# Fitting an antibody to the helical face of HPr

The antibody Fv studied here covers a largely helical face of the phosphocarrier protein HPr from Bacillota. On this surface, exposed hydrophobic side chains sit beside positively charged ones, with loops at the edges.

Target sequence: MVSKKFVIENEQGLHMRPAGVLAKAVTKFESDVTIVYEDKKINAKSLLNIIGACIKCGSEIELVCEGPDEEAALAHATELIESGLGE

Starting antibody: VH: QVQLQESGAGLVKPSETLSLTCGVAGGSASIVVWSWIRQPPGKGLEWIGEIDDGGITNYNPSLKSRVTISVDTSKSQFSLKLSSVTAADTAVYYCARTEITDNLDFVFHYWGQGTLVTVSS VL: DIQMTQSPSILSASVGDRVTITCRASQSVYYNLAWYQQKPGKAPTLVIYDVSSLESGVPSRFSGTESGTEFTLTISSLQPDDFATYYCQQLFGYPHTFGQGTKLEIK

Co-folded model of the target and the binder:
Amino acid sequence: MVSKKFVIENEQGLHMRPAGVLAKAVTKFESDVTIVYEDKKINAKSLLNIIGACIKCGSEIELVCEGPDEEAALAHATELIESGLGE
Amino acid sequence: QVQLQESGAGLVKPSETLSLTCGVAGGSASIVVWSWIRQPPGKGLEWIGEIDDGGITNYNPSLKSRVTISVDTSKSQFSLKLSSVTAADTAVYYCARTEITDNLDFVFHYWGQGTLVTVSS
Amino acid sequence: DIQMTQSPSILSASVGDRVTITCRASQSVYYNLAWYQQKPGKAPTLVIYDVSSLESGVPSRFSGTESGTEFTLTISSLQPDDFATYYCQQLFGYPHTFGQGTKLEIK
């Protein structure tokens, strides 16, 4: 199990487009990918779960990857989050 | 199936505002994004911008100061306004719809037929 | 802006030919790439999404591949219905840019 914390810098938070970029990026990995936000555990492979969490600009999240490719999943997701998730 | 149709004035004078409406028939309960794309005669496609179900808009930076996209759910319509037009804005204008599904693809699944708008004195 | 550069601009081919069209992104778009077909006077129609996934109803002679930031649309055995203009589009970053198009013409 590996994890990393991020501050979401997207101006309108993890709304539909950046949430979709993140979900699509992590869906290809076998590992479970979970967003931890305000004591909630959110399935990062589910666009609807991410949008429903209402994660705003400036929020801190922790991305947790657990499974056979957990390090690759975290590295890939980190690259995308730090690039701005398409914004 | 979803059907989209652009409507509006086909001729607009320079410096005025281009105004188009896209009528929507059919559709699903899925999450959707509504987009405008244009194509100058004999040239390629240019993404203008979009609006989602939450009212969040994103515009092409090259047009952002002149573009407004809005939706009217009571009329099943969404619209484009492009202010201060010049001859460079002459194009076929398309509306398009993205349905967000399990595949998480954000491509343009449905396109309107397109409408030519000419900017001329 | 992420630039999408297609080549060639015009491709002449005969029925039965194997043809390839390429599209190069100015940066990584990961697998957020689509291909559209457009016939004269008509709206574009989706052919390929996510680099290599065929849209429903698209013949299996169409395929898509990638290598780094270069994407390829292949038609394995060209049919008369395939003569059209093809556009790639990246859907990763705003604005969602299109390539300039490749016109596929009958030889």
């Amino acid at each position: 199990m590996v994890s990393k914390k991020f501050v979401i810098e997207n101006e309108q938070g993890l709304h539909m487009r950046p949430a979709g970029v993140l979900a699509k990026a992590v869906t290809k990995f076998e590992s479970d990918v979970t967003i931890v936000y305000e004591d909630k555990k959110i399935n990062a492979k589910s666009l609807l779960n991410i949008i429903g969490a209402c994660i705003k600009c400036g929020s801190e999240i922790e991305l947790v990857c657990e499974g056979p490719d957990e390090e690759a999943a975290l590295a890939h997701a980190t690259e995308l989050i730090e690039s701005g998730l398409g914004e | 199936q979803v059907q989209l149709q652009e409507s509006g004035a086909g001729l607009v004078k320079p410096s005025e505002t281009l105004s188009l409406t896209c009528g929507v028939a059919g559709g699903s309960a899925s999450i959707v994004v509504w987009s405008w794309i244009r194509q100058p005669p004999g040239k390629g496609l240019e993404w203008i911008g979009e609006i989602d179900d939450g009212g969040i808009t994103n515009y092409n930076p090259s047009l952002k100061s002149r573009v407004t996209i809005s939706v009217d759910t009571s009329k099943s319509q969404f619209s484009l306004k492009l202010s201060s037009v010049t001859a460079a804005d002459t194009a076929v204008y398309y509306c398009a719809r993205t349905e967000i599904t399990d595949n998480l693809d954000f491509v343009f699944h449905y396109w309107g037929q397109g409408t030519l708008v000419t900017v001329s004195s | 802006d992420i630039q999408m550069t297609q080549s060639p601009s015009i491709l002449s081919a005969s029925v039965g030919d194997r043809v390839t069209i390429t599209c190069r992104a100015s940066q990584s778009v990961y697998y957020n790439l689509a291909w559209y077909q457009q016939k004269p006077g008509k709206a574009p129609t989706l052919v390929i999404y996510d680099v290599s996934s065929l849209e429903s109803g698209v013949p299996s002679r169409f395929s898509g591949t990638e290598s780094g930031t270069e994407f390829t649309l292949t038609i394995s055995s060209l049919q008369p219905d395939d003569f059209a203009t093809y556009y790639c589009q990246q859907l990763f970053g705003y604005p969602h840019t299109f390539g300039q198009g490749t016109k596929l013409e009958i030889k």

Antibody residues carry the prefix VH or VL, and all others belong to HPr. Numbering is sequential along each chain.

At the start, VH E50 forms a salt bridge with R17, and VL D50 forms one with K24. The VH loops cover M16, A23, L47 and L48, while VL aromatic rings lie against V21, H76 and L80. Each step is compared with the reference, the best design so far. The structures and binding effects described, however plausible, are computed predictions and have not been measured.

## Step 1

Q: VL H96, in CDR-L3, rests against R17. What does VL H96Y do?

A: The prediction is essentially unchanged, and the reference stays. Tyrosine keeps the packing and adds a hydrogen bond to R17, which VH V33 now also contacts. These extra interactions bring no evident advantage.

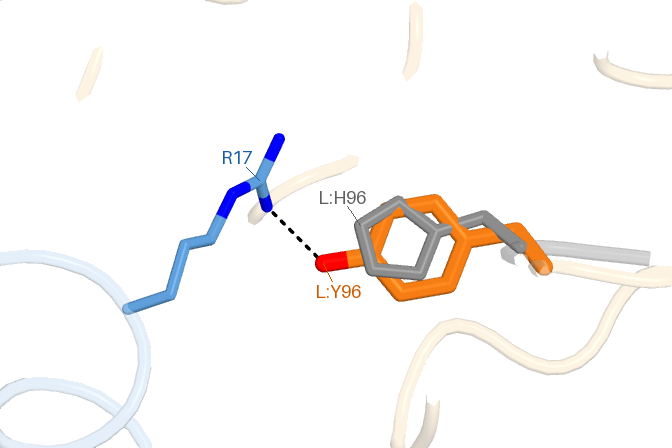
VL H96Y beside R17, with the old side chain gray, the new one orange and the target blue. The close-ups each come from a single predicted structure, whose polar contacts are dashed; the text follows the consensus of the predictions, so the two can differ.

## Step 2

Q: How does VH F106E fare, putting an acid in place of a CDR-H3 ring?

A: It scores about level with the reference and is not kept. Phenylalanine lies against R17 and G20, whereas glutamate only grazes R17 and K24, and VL Y94 loses its backbone hydrogen bond to G86. Attraction to the basic surface, or new packing by VH I31 and VH V33, may offset the losses.

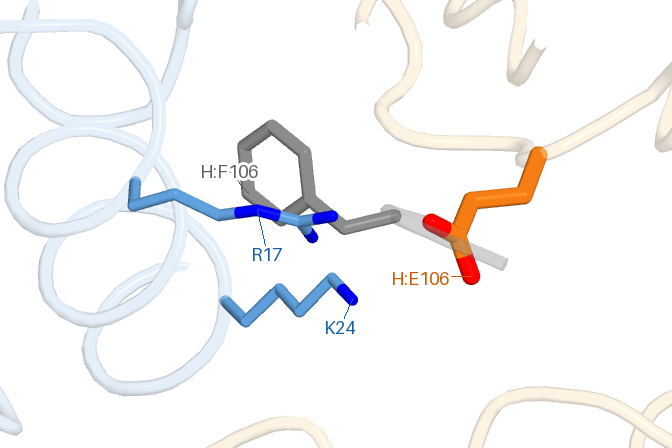
VH F106E with R17 and K24, the old binder laid onto the new pose.

## Step 3

Q: Back in CDR-L3, what about VL H96F?

A: The modelled interface improves, and this becomes the reference. Both rings pack against R17, so the contacts alone do not explain the gain. Histidine and tyrosine each carry polar groups that are costly to bury, and phenylalanine may cover the arginine without that cost.

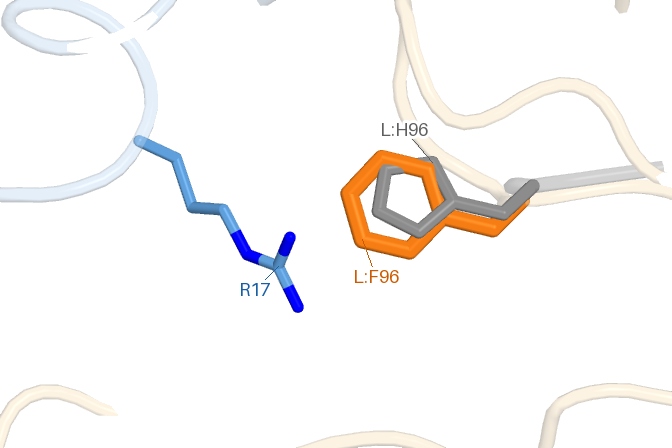
VL H96F beside R17.

## Step 4

Q: VH D105, in CDR-H3, just reaches K24. What follows from VH D105W?

A: The variant comes out behind in the prediction. Tryptophan engages K24 no more closely, and VH L104 stops packing against that lysine. Removing a negative charge near a positive one probably contributes.

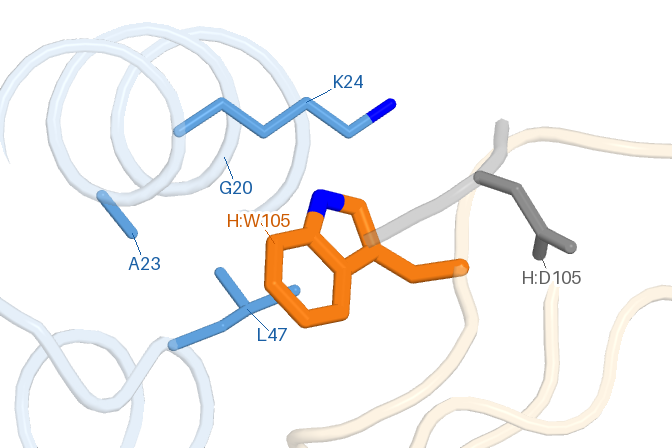
VH D105W with G20, A23, K24 and L47.

## Step 5

Q: What if VH F106Y and VL F96E together bring polar groups near R17?

A: The pair is inferior by the score. The tyrosine trades packing on M16 for a hydrogen bond to its backbone, the glutamate forms a salt bridge with R17, and the VL L91 backbone also bonds to R17. Stripping water from these groups may cost more than the bonds repay, though neither edit can be blamed alone.

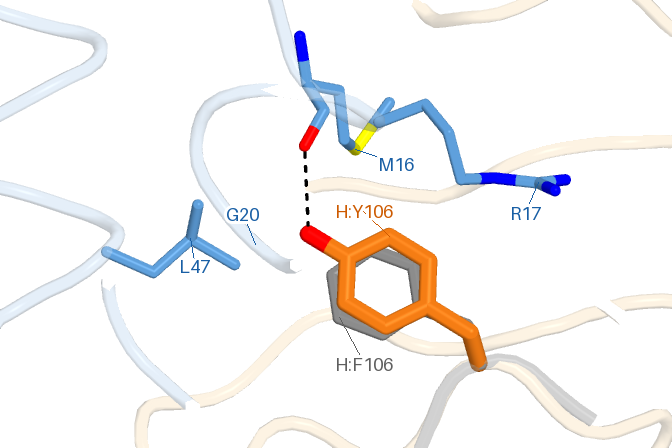
VH F106Y with M16, R17, G20 and L47.

## Step 6

Q: How does CDR-H2 respond to VH D52S with VH N58Y?

A: The prediction hardly moves, so neither edit is carried forward. Serine contacts M16 as aspartate does. Where asparagine only brushes Q12 and H15, tyrosine packs and hydrogen-bonds with H15 and E87. The contacts do not explain why this fuller interface merely ties.

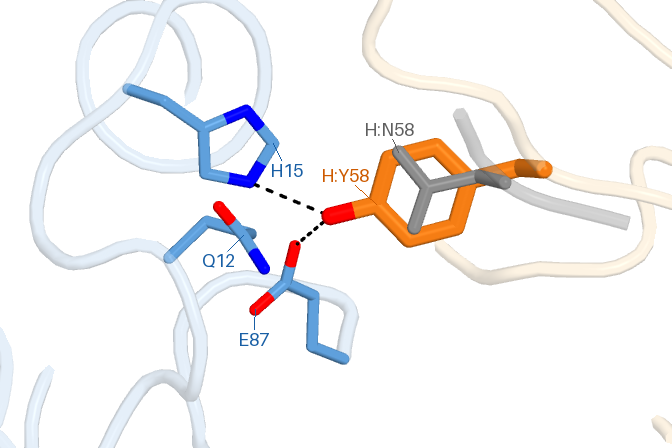
VH N58Y with Q12, H15 and E87.

## Step 7

Q: In the same loop, what is the effect of VH I56T?

A: The modelled interface deteriorates. Isoleucine leans on H15, while the smaller, more polar threonine loses that contact and only skims Q12. Covering the histidine seems to need the longer hydrophobic side chain.

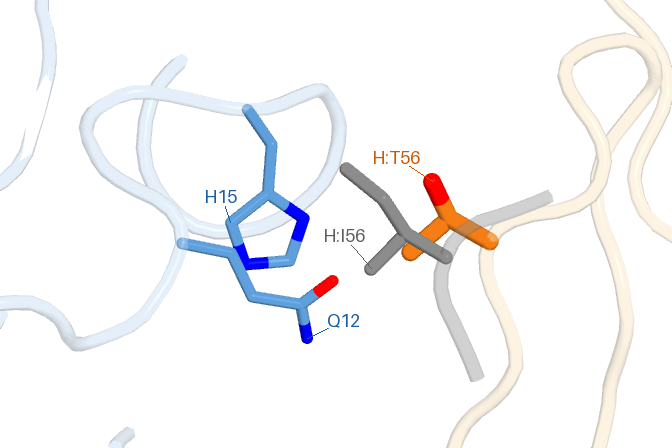
VH I56T with Q12 and H15.

## Step 8

Q: And one position along, with VH T57Y?

A: The result is about even, and the reference stands. Both side chains make only glancing contact with Q12, although VH V33 gains packing on M16. This position probably lies too far out for a larger ring to matter.

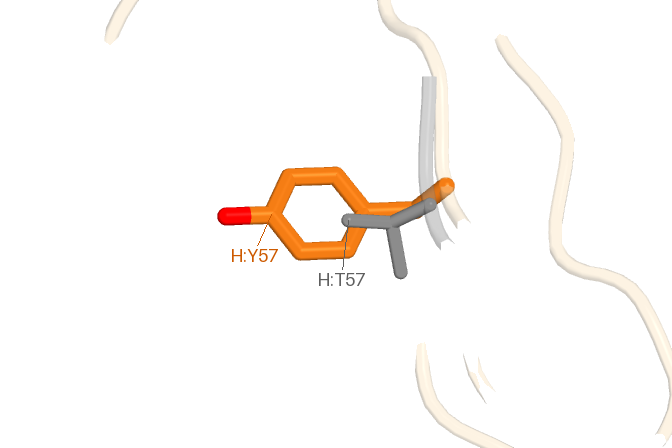
VH T57Y, with no target residue close enough to be drawn.

## Step 9

Q: VH L104, in CDR-H3, sits among A23, K24 and L47. What happens with VH L104D?

A: It falls far behind in the prediction. The backbone hydrogen bond to K24 and the contact with L47 survive, but packing against A23 and K24 is lost. Despite the lysine's charge, this spot appears to be a hydrophobic shelf, formed partly by its carbon chain and ill suited to a carboxylate.

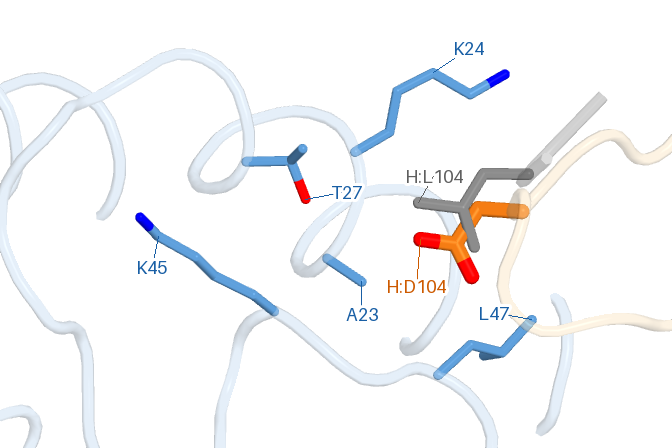
VH L104D with A23, K24, T27, K45 and L47.

## Step 10

Q: VL G93K adds a side chain to CDR-L3, near the C-terminus of HPr. How does it compare?

A: It is superior by the score and joins the reference. Lysine settles against G86, which glycine scarcely reaches, while VL F92 gives up its own contact there. A positive charge may also suit the acidic end of HPr, although no salt bridge appears.

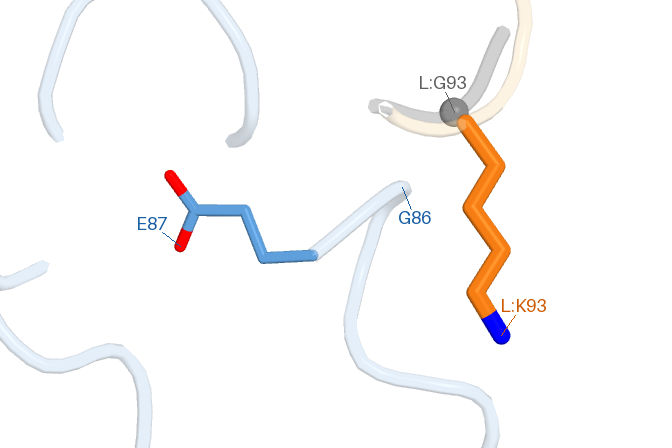
VL G93K with G86 and E87.

## Step 11

Q: What comes of enlarging the neighbouring ring with VL F92W?

A: This variant comes out behind in the prediction. Both rings contact V21 and L80, so no lost contact accounts for the result. The bulkier indole may fit this hydrophobic patch less comfortably.

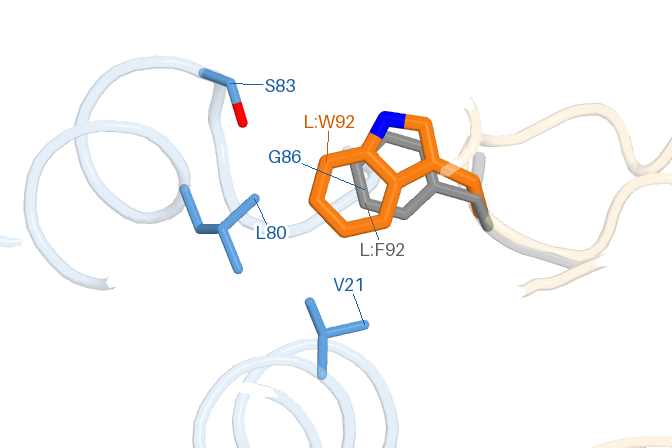
VL F92W with V21, L80, S83 and G86.

## Step 12

Q: VH E50F offers R17 a ring in place of a CDR-H2 acid. What is the outcome?

A: The design is far inferior by the score. Phenylalanine cannot make the glutamate's salt bridge to R17, which suggests that this pairing anchors the complex. The variant cannot be placed reliably on HPr, so its contacts are unknown.

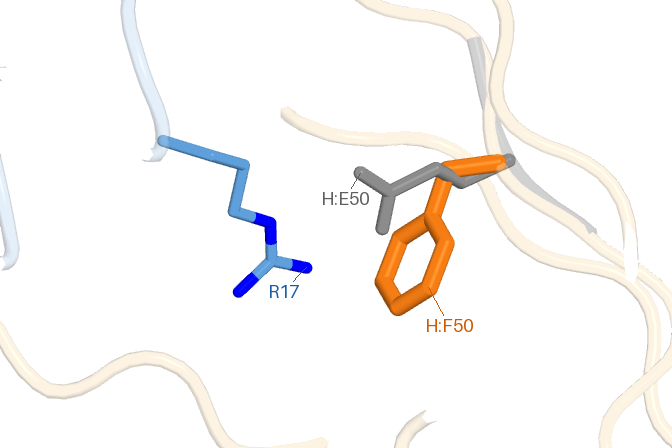
VH E50F beside R17, the variant laid onto the earlier design's pose.

## Step 13

Q: VL Y94, in CDR-L3, touches both R17 and E87. How does VL Y94R fare?

A: The modelled interface deteriorates. Arginine gains a salt bridge with E87 but brings its positive charge close to R17. The tyrosine's packing and backbone hydrogen bond to G86 disappear, as do the contacts of VH I56 with H15 and VL K93 with G86. Repulsion and these losses probably outweigh the new pairing.

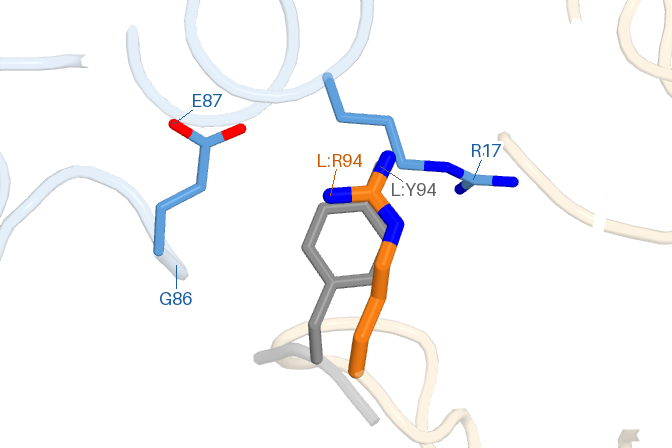
VL Y94R with R17, G86 and E87.

## Step 14

Q: What do VH V32K in CDR-H1 and VL F92E in CDR-L3 do together?

A: They put the design far behind in the prediction. The valine's faint contact with M16 gives way to a lysine with no stable target partner. Glutamate loses the ring's packing on V21 and L80, merely brushing L80 and G86. Uncovering that patch is a plausible cause, but the lysine could also disturb its own loop.

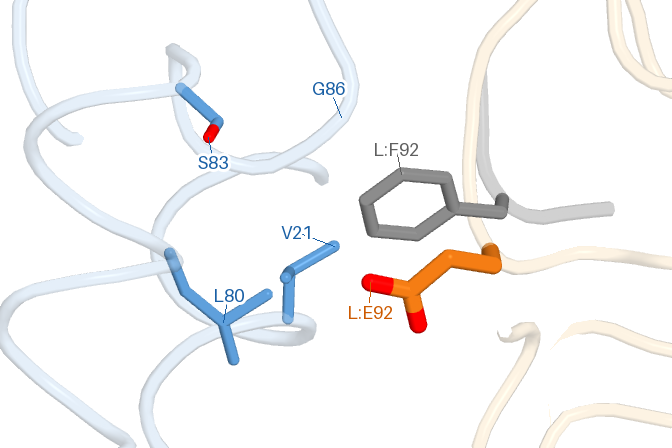
VL F92E with V21, L80, S83 and G86.

## Step 15

Q: What about editing the first CDR of each chain, with VH V33L and VL Y31R?

A: The pair comes out ahead in the prediction, and both edits enter the reference. Leucine packs against M16 and R17, which valine hardly reaches. Arginine gives up the tyrosine's contact with K28 and only grazes K24. Elsewhere, VH I31 meets L47 and VH D105 forms a salt bridge with K24. Better filling and charge pairing may both help, but the credit cannot be divided between the edits.

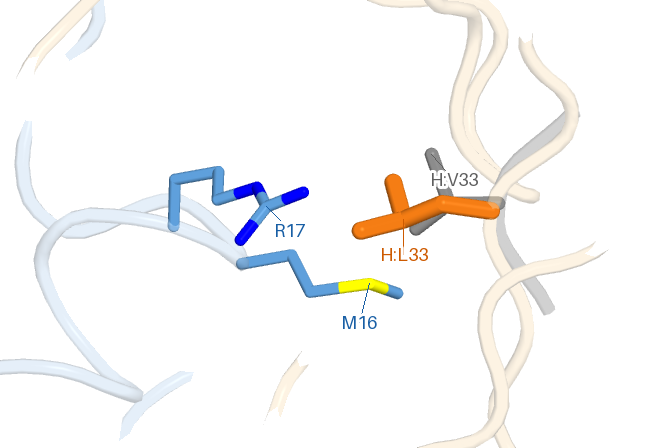
VH V33L with M16 and R17.

## Step 16

Q: VL L91S shrinks a CDR-L3 side chain near R17. Which way does it go?

A: The modelled interface improves, giving a new reference. Neither side chain makes much contact with R17, so the effect is probably indirect. The VH N103 backbone gains a hydrogen bond to K24 as VL N32 loses one, and VH L104 trades L47 for T27. The smaller residue may let CDR-H3 settle differently.

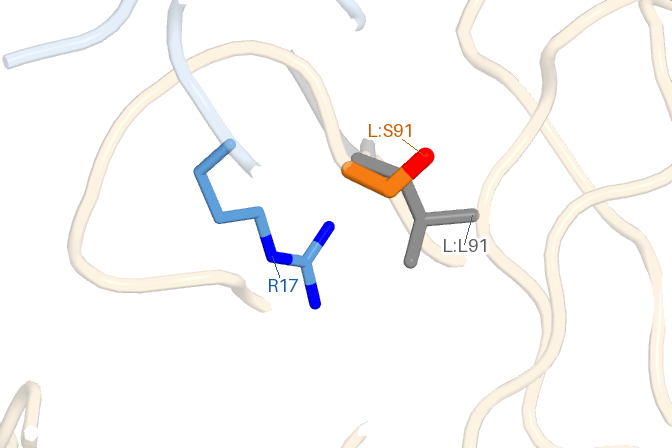
VL L91S beside R17.

## Step 17

Q: What does VH D105W do on this reference?

A: Here the modelled interface deteriorates sharply. Tryptophan replaces the salt bridge to K24 with a marginal contact. VL N32 regains its hydrogen bond to K24, but VH N103 loses its own, and VH L104 and VH I31 part from T27 and L47, respectively. The penalty is larger than in step 4, plausibly because the aspartate now does more.

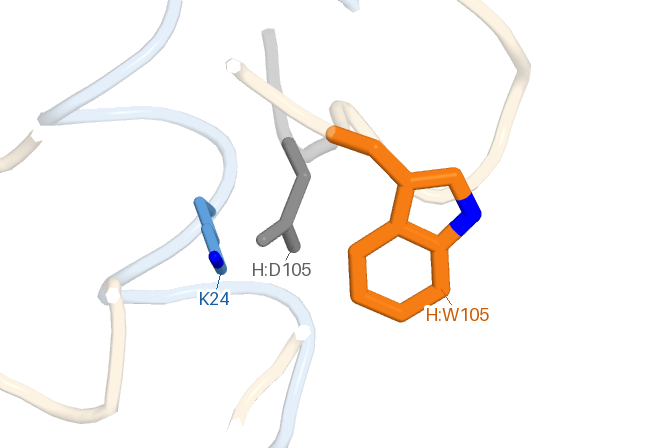
VH D105W beside K24.

## Step 18

Q: How does VH D52T in CDR-H2 combine with VH F106L in CDR-H3?

A: By the score, the combination is far inferior. Threonine gains packing on M16. Leucine keeps R17, adds a backbone hydrogen bond to it and reaches L47, but loses the ring's contacts with M16 and G20. VH I31 also leaves L47 and L48, and VH N103 loses its bond to K24. This wider rearrangement may be the cause, since losing the ring is tolerated in step 2, and neither edit is tested alone.

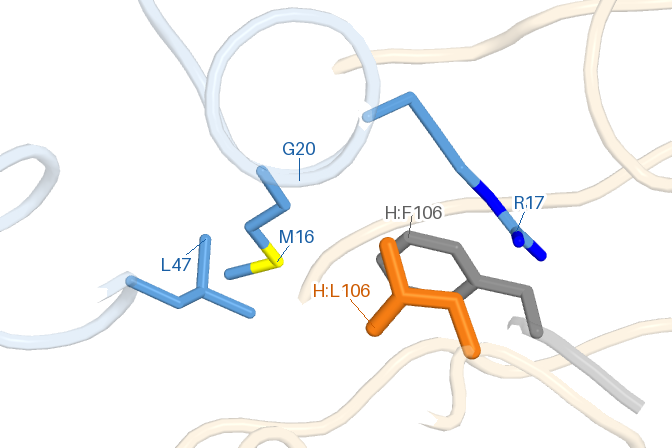
VH F106L with M16, R17, G20 and L47.

## The best design

The reference from step 16 is the best overall, far ahead of the start in the prediction and with a confidently modelled interface. It carries VH V33L, VL Y31R, VL L91S, VL G93K and VL H96F.

Final sequence: VH: QVQLQESGAGLVKPSETLSLTCGVAGGSASIVLWSWIRQPPGKGLEWIGEIDDGGITNYNPSLKSRVTISVDTSKSQFSLKLSSVTAADTAVYYCARTEITDNLDFVFHYWGQGTLVTVSS VL: DIQMTQSPSILSASVGDRVTITCRASQSVYRNLAWYQQKPGKAPTLVIYDVSSLESGVPSRFSGTESGTEFTLTISSLQPDDFATYYCQQSFKYPFTFGQGTKLEIK

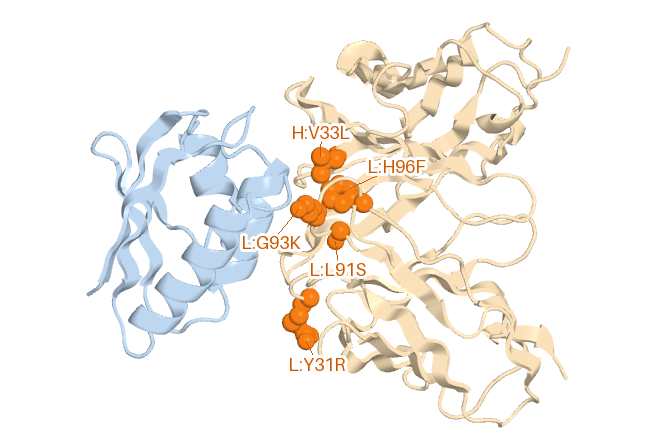
The final complex, with HPr pale blue, the antibody pale orange and side chains that differ from the start as orange spheres.

## What HPr wants from a binder

The predictions favor acids that pair with the two central basic residues: VH E50 with R17, and VH D105 with K24, alongside the untested VL D50. Around those pairs they favor hydrophobic cover, with VL F96 against R17, VH L104 on A23 and K24, VH I56 on H15, and VL F92 on V21 and L80. VH I31, VH L33 and VH F106 surround M16, though their individual importance is less certain. At the C-terminus of HPr, the preferred residues are VL K93 and VL Y94, while the small VL S91 seems to help indirectly.

The predictions argue against replacing the paired acids with rings, putting charges on the hydrophobic patches, enlarging VL F92 or placing a positive charge beside R17. They also give little reason to add hydrogen bonds for their own sake, since several variants gain them and still only tie or fall behind.